Scientist: The target is the HTH-type transcriptional repressor AseR: MGITKTEHFTEEQNELAILAKAIGHPARIAIIQHLIKVNSCICGDIVNELPLSQPTVSQHLKELKNAGLIKGNFEGNAICYCLNEEGFDKIKGFFEHINIYLENKKTQCC

The starting nanobody, numbered sequentially, is: EVQLVESGGGLVQPGGSLRLSCAASGYSVSDLDMGWYRQAPGKGREFVAAILFGGDTFYADSVKGRFTISRDNSKNTVYLQMNSLRAEDTAVYYCAAADVGRSEFDYWGQGTQVTVSS

Computed backbone of the complex, before any changes:
Amino acid sequence: MGITKTEHFTEEQNELAILAKAIGHPARIAIIQHLIKVNSCICGDIVNELPLSQPTVSQHLKELKNAGLIKGNFEGNAICYCLNEEGFDKIKGFFEHINIYLENKKTQCC
Amino acid sequence: EVQLVESGGGLVQPGGSLRLSCAASGYSVSDLDMGWYRQAPGKGREFVAAILFGGDTFYADSVKGRFTISRDNSKNTVYLQMNSLRAEDTAVYYCAAADVGRSEFDYWGQGTQVTVSS
Repeated sequence: MGITKTEHFTEEQNELAILAKAIGHPARIAIIQHLIKVNSCICGDIVNELPLSQPTVSQHLKELKNAGLIKGNFEGNAICYCLNEEGFDKIKGFFEHINIYLENKKTQCC
Repeated sequence: EVQLVESGGGLVQPGGSLRLSCAASGYSVSDLDMGWYRQAPGKGREFVAAILFGGDTFYADSVKGRFTISRDNSKNTVYLQMNSLRAEDTAVYYCAAADVGRSEFDYWGQGTQVTVSS
């Protein structure tokens, strides 16, 4: 257990690290991209849309859910999965901050 | 393979309470999407409550505010606390489970009878 690393860093740094680790897998990137593509919740079997086994898809969905990046929903009698838009706020802000820094360096005069 | 065994059904008076239990084996209840359905005589099976991976809960309108679904990971059991029971709650109650990412419940228990009568 890496018990001391959370004590050495800010709450924000630790939260961003959790989000980055959750996103940092090709399968989880693919799941996120698919959810964006359909622009809605998925109320069908996600495994049908991915080149992965059901146990593998289930494990990746759990990782995303535990990080707060997706949420479950229940529509009619179907179990659905959606992006949790609020869960992306902190990592979105982090990348926006990086982008602002990089754009400012391009336009800065010495 | 997930196996589900319901218990806690019985005869209860209107306004009474019961707690149903669904003991799982083969999988941890913390790793599954779980739910309760019921079927009254001569009717189709209807949704009652669900508790999804991560703890989110959902209820049918007819039971909202009276029924509570919960999970005890140490006992590998999902509960349905039923309060303020009415005659229309009389049914066989089924526990159900699905792998996360499935849109429908694939695993079902045998059912437990709940009868609300004076």

Colleague: Every structure and outcome here is computed, and none is confirmed by experiment.

Scientist: What does D33T/R102N do to the binder?

Colleague: D33 touches target I79 and hydrogen-bonds to Y81; R102 meets target Q54 and salt-bridges D45. The calculation strongly disfavors this mutant. N102's backbone bonds to target Y81, but the original hydrogen bond and salt bridge disappear, and either loss may matter.

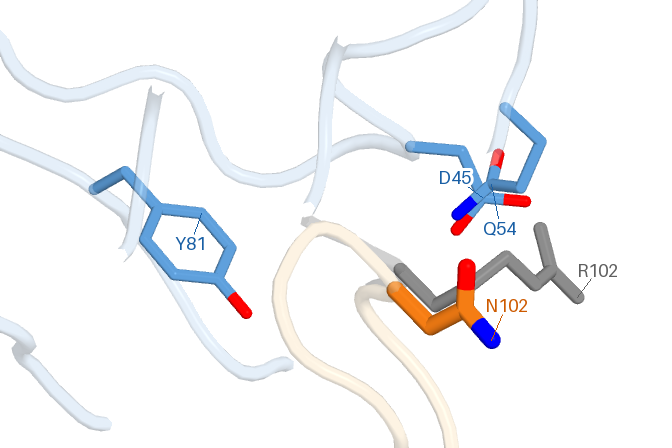
R102N beside target D45, Q54 and Y81, with the old side chain gray, the new orange and the target blue. Dashes in these pictures mark polar contacts in a single prediction; a bond that most other predictions lack is treated as absent in the text.

Scientist: And F53S/D99L?

Colleague: F53 rests against target K62, K65 and N66, while D99 grazes target Q54 and S58. The pair is heavily disfavored. S53 hydrogen-bonds to target K65, which trades its salt bridge from binder D56 to D33, and L99 makes little contact. Losing the aromatic packing is a plausible cost.

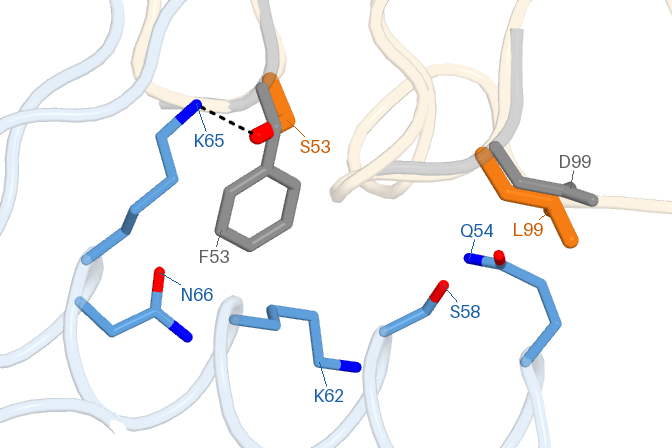
F53S/D99L with target Q54, S58, K62, K65 and N66.

Scientist: What about A50F/F58N/G101N?

Colleague: A50 and F58 touch target F74, F58 also meets target N73, and G101 bonds backbone to backbone with target I46. This is strongly disfavored. No reliable arrangement emerges, so contacts cannot explain why.

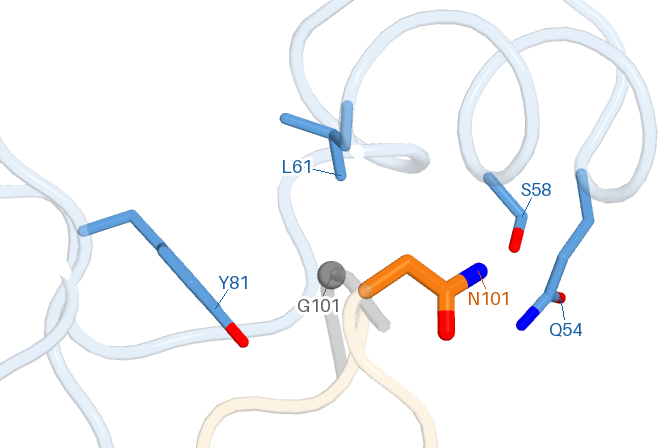
G101N with target Q54, S58, L61 and Y81.

Scientist: How does D31S/D33N/S103R fare?

Colleague: D31 salt-bridges target K62, D33 contacts target I79 and Y81, and S103 meets target G44, D45 and I79. The calculation favors this mutant, making it the parent. S31 hydrogen-bonds to target K62, N33 keeps the aspartate's contacts, and R103 retains its backbone bonds while reaching target C43 and A78. Binder F53 shifts onto target L61, I70 and Y81. That more hydrophobic seat may help, though no single swap can be credited.

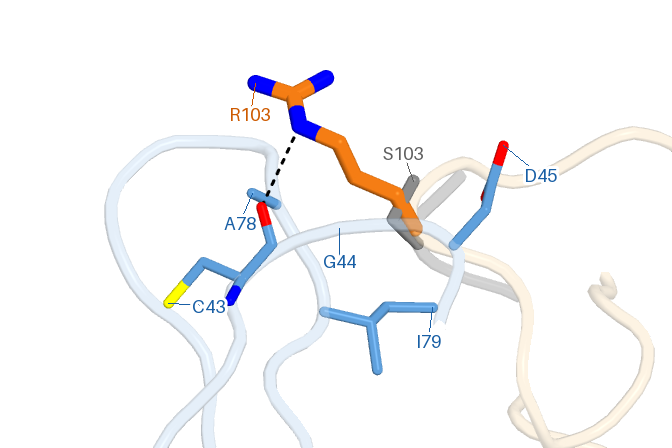
S103R with target C43, G44, D45, A78 and I79.

Scientist: What happens with F58T/G101K?

Colleague: F58 lies against target N73 and F74; G101's backbone bonds to target I46, V47 and Y81. The calculation strongly disfavors the pair and gives no dependable complex. Perhaps such a close backbone approach leaves no room for lysine, but the missing ring could also be responsible.

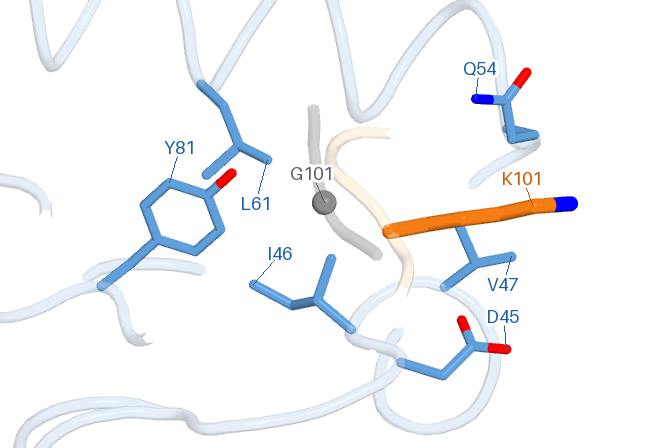
G101K with target I46, V47, Q54 and Y81.

Scientist: And V100I/R103A?

Colleague: V100 nestles against target S58 and L61, and R103 against target C43, G44 and A78. This mutant is favored and becomes the parent. I100 additionally reaches target K62, while A103 keeps the backbone bonds to target D45 and I79. Isoleucine probably covers the helix surface better, and the long arginine appears dispensable.

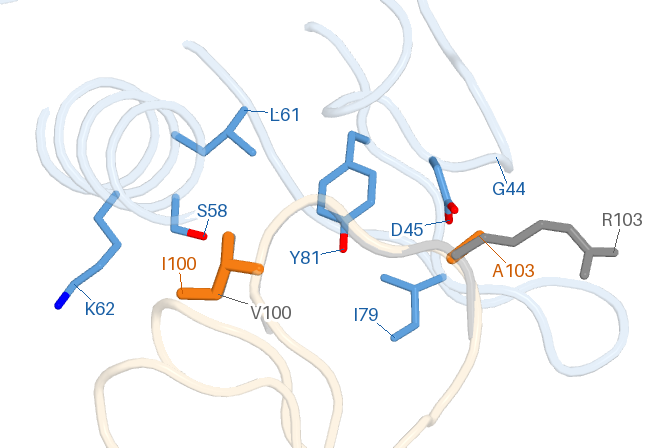
V100I/R103A with target G44, D45, S58, L61, K62 and I79.

Scientist: What does I100T/E104Q give?

Colleague: I100 covers target S58, L61 and K62, whereas E104 only brushes target D45. The calculation disfavors it. T100 keeps its backbone bonds but loses target K62, and Q104 remains peripheral. A smaller, polar side chain likely suits the patch around target L61 less well.

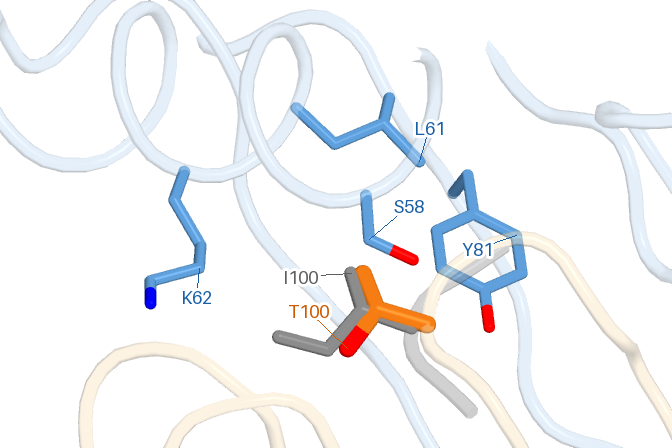
I100T with target S58, L61, K62 and Y81.

Scientist: How about L52H/F58Y?

Colleague: L52 touches target G72, N73 and I79; F58 touches target N73 and F74. These swaps are strongly disfavored. Both new side chains hydrogen-bond to the target backbone, H52 at C80 and Y58 at G72 and N73. However, H52 loses target N73 and I79, and binder F53 loses target I70. The added bonds may not repay the lost packing and the cost of burying polar groups.

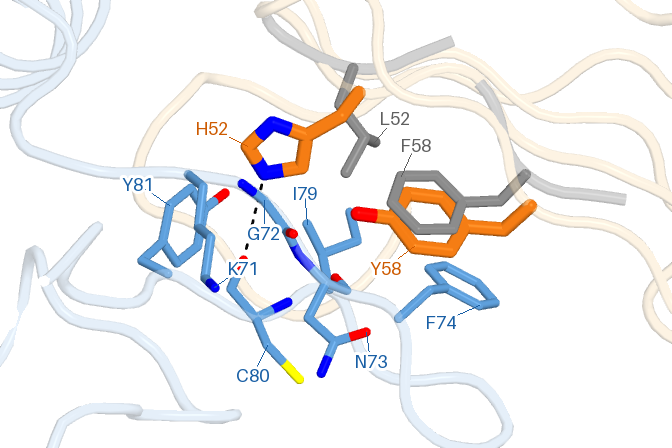
L52H/F58Y with target G72, N73, F74, I79 and C80.

Scientist: And F58I/I100V?

Colleague: F58 sits on target N73 and F74, and I100 on target S58, L61 and K62. The mutant is disfavored by the calculation. I58 keeps both partners, but binder A50 loses target F74 and V100 falls short of target K62. Smaller side chains probably pack less completely.

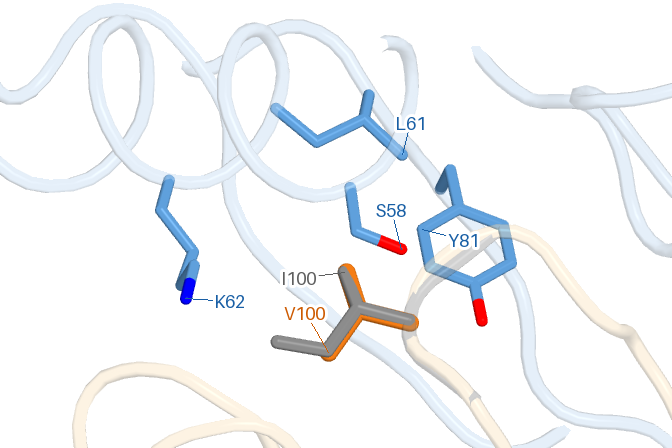
I100V with target S58, L61, K62 and Y81.

Scientist: What comes of D56Y/A98L?

Colleague: D56 salt-bridges target K65, and A98 skims target I79. The calculation heavily disfavors this one. Y56 leans on target K71 and G72, while L98 still hardly engages. The new packing may be a poor exchange for the charge pair.

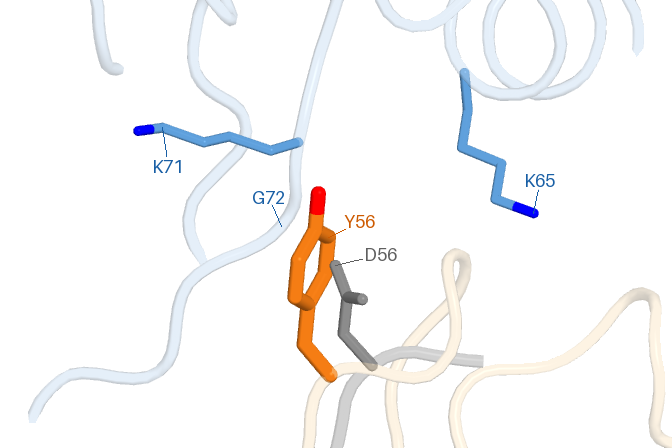
D56Y with target K65, K71 and G72.

Scientist: What about S31Y/F58L/I100L?

Colleague: S31 hydrogen-bonds to target K62, F58 meets target N73 and F74, and I100 spans target S58, L61 and K62. The trio is strongly disfavored. Y31 replaces its hydrogen bond with packing, and L58 loses target N73. L100 keeps its partners, yet binder F53 loses target L61. Side-chain shape seems to matter alongside hydrophobicity.

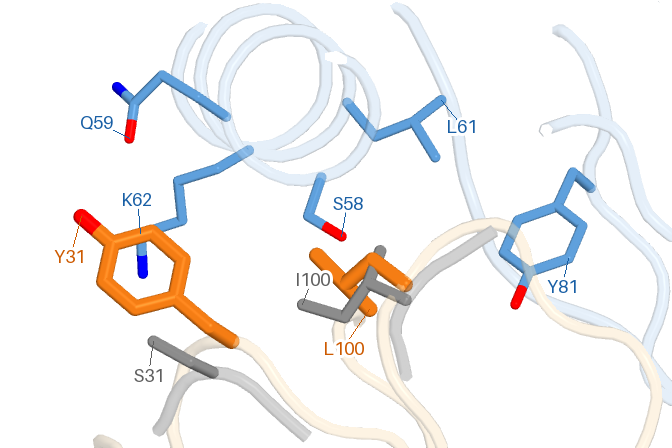
S31Y/I100L with target S58, L61 and K62.

Scientist: And I100V/R102K?

Colleague: I100 reaches target K62, and R102 salt-bridges target D45. The calculation disfavors the combination. V100 loses that reach, and K102 touches target D45 and Q54 without a salt bridge. Arginine's broad charged group may fit better than lysine's, although valine could account for the result.

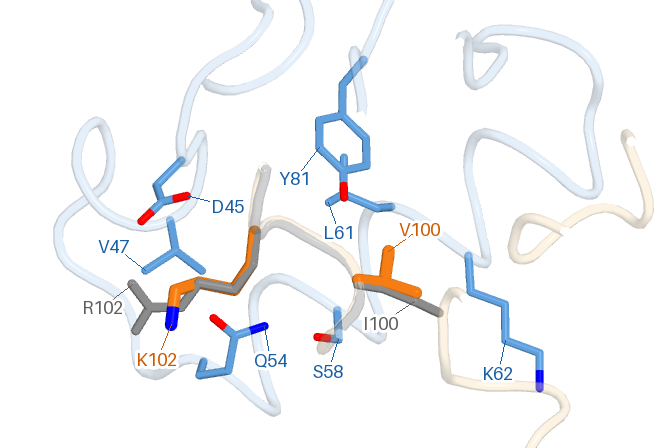
I100V/R102K with target D45, Q54, L61 and K62.

Scientist: How does F53S/F58N/I100P come out?

Colleague: F53 contacts target L61, K65, I70 and Y81, F58 contacts target N73 and F74, and I100's backbone bonds to target Q54 and S58. It is heavily disfavored, with no trustworthy placement. Removing both rings and, through proline, a backbone NH plausibly takes away too much support.

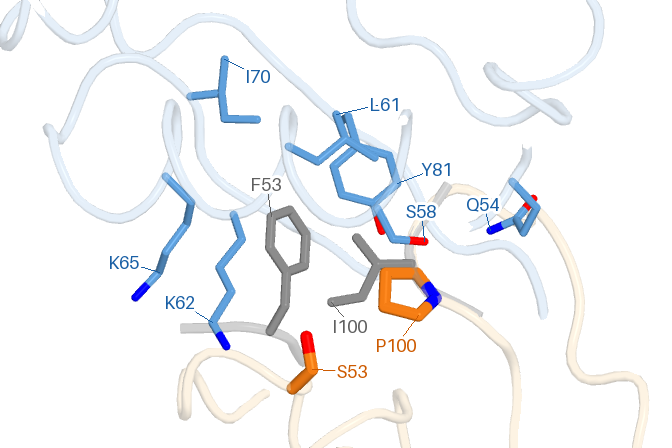
F53S/I100P with target Q54, S58, L61, K65, I70 and Y81.

Scientist: What of G54T/A103P?

Colleague: G54 grazes target K65; A103 touches target G44 and makes backbone bonds to D45 and I79. The calculation strongly disfavors this mutant. T54 presses against target K65 and K71, and binder D56 loses its salt bridge, possibly through crowding. P103 loses the bond to target D45, probably because proline lacks an NH, and binder G101 loses its bond to target V47.

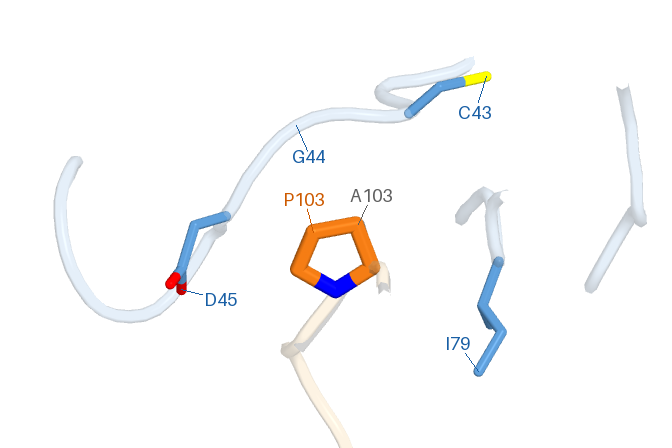
A103P with target C43, G44, D45 and I79.

Scientist: And D99Y/D106T?

Colleague: D99 touches target Q54, while D106 has no consistent partner. The calculation favors the pair, which gives the new parent. Y99 still meets target Q54, T106 remains without steady contact, and binder F53 gains target G72. These small differences do not clearly explain the gain.

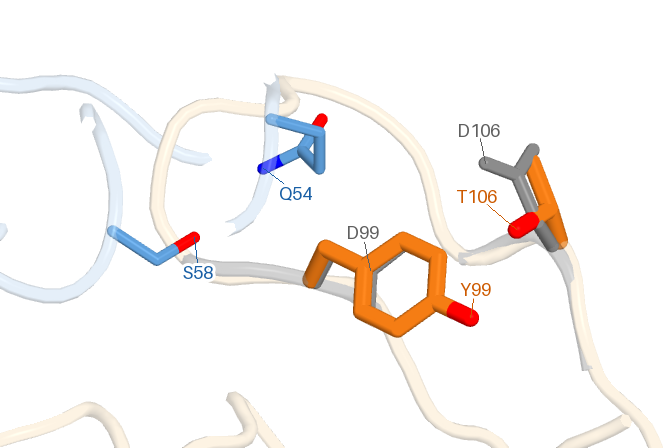
D99Y/D106T with target Q54 and S58.

Scientist: What does N33D/F58L/A103G do?

Colleague: N33 touches target I79 and hydrogen-bonds to Y81, F58 meets target N73 and F74, and A103 contacts target G44, D45 and I79. This mutant is strongly disfavored. L58 keeps its partners, but D33 loses the hydrogen bond. G103 gains a bond to target Y81 while giving up G44 and D45, and binder I100 and R102 lose bonds to target Q54. Glycine may loosen the loop.

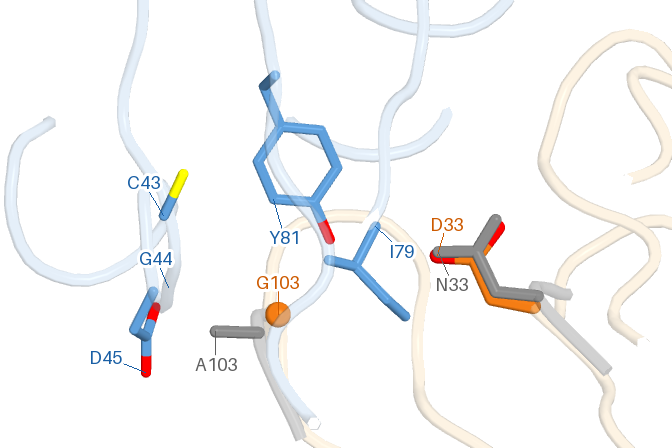
N33D/A103G with target G44, D45, I79 and Y81.

Scientist: Which design is best overall?

Colleague: The parent carrying D31S/D33N/D99Y/V100I/S103A/D106T, which the calculation strongly favors over the start. Its sequence is: EVQLVESGGGLVQPGGSLRLSCAASGYSVSSLNMGWYRQAPGKGREFVAAILFGGDTFYADSVKGRFTISRDNSKNTVYLQMNSLRAEDTAVYYCAAAYIGRAEFTYWGQGTQVTVSS

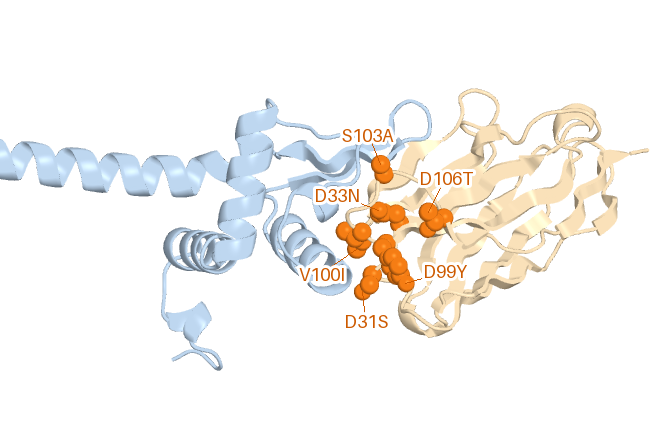
The final complex, with the target pale blue, the binder pale orange and side chains differing from the start as orange spheres.

Scientist: So what does this target want from a binder?

Colleague: The predictions favor a CDR3 loop held by backbone hydrogen bonds: I100 to target Q54 and S58, G101 to target I46, V47 and Y81, and A103 to target D45 and I79. They prefer isoleucine at 100 against the target helix and arginine at 102 opposite target D45, and they accept tyrosine at 99.

They also favor hydrophobic cover, with binder F53 against target L61, I70 and Y81, and binder F47, A50, L52, F58 and F105 around target F74 and I79. Short polar side chains complete the modelled interface, pairing binder S31, N33 and D56 with target K62, Y81 and K65 respectively.

Because the swaps come in groups, individual preferences remain inferences. Still, the predictions argue against replacing the binder's phenylalanines at 53 and 58, enlarging G101, shrinking I100, putting proline at 100 or 103 or glycine at 103, and giving up the salt bridges of D56 and R102.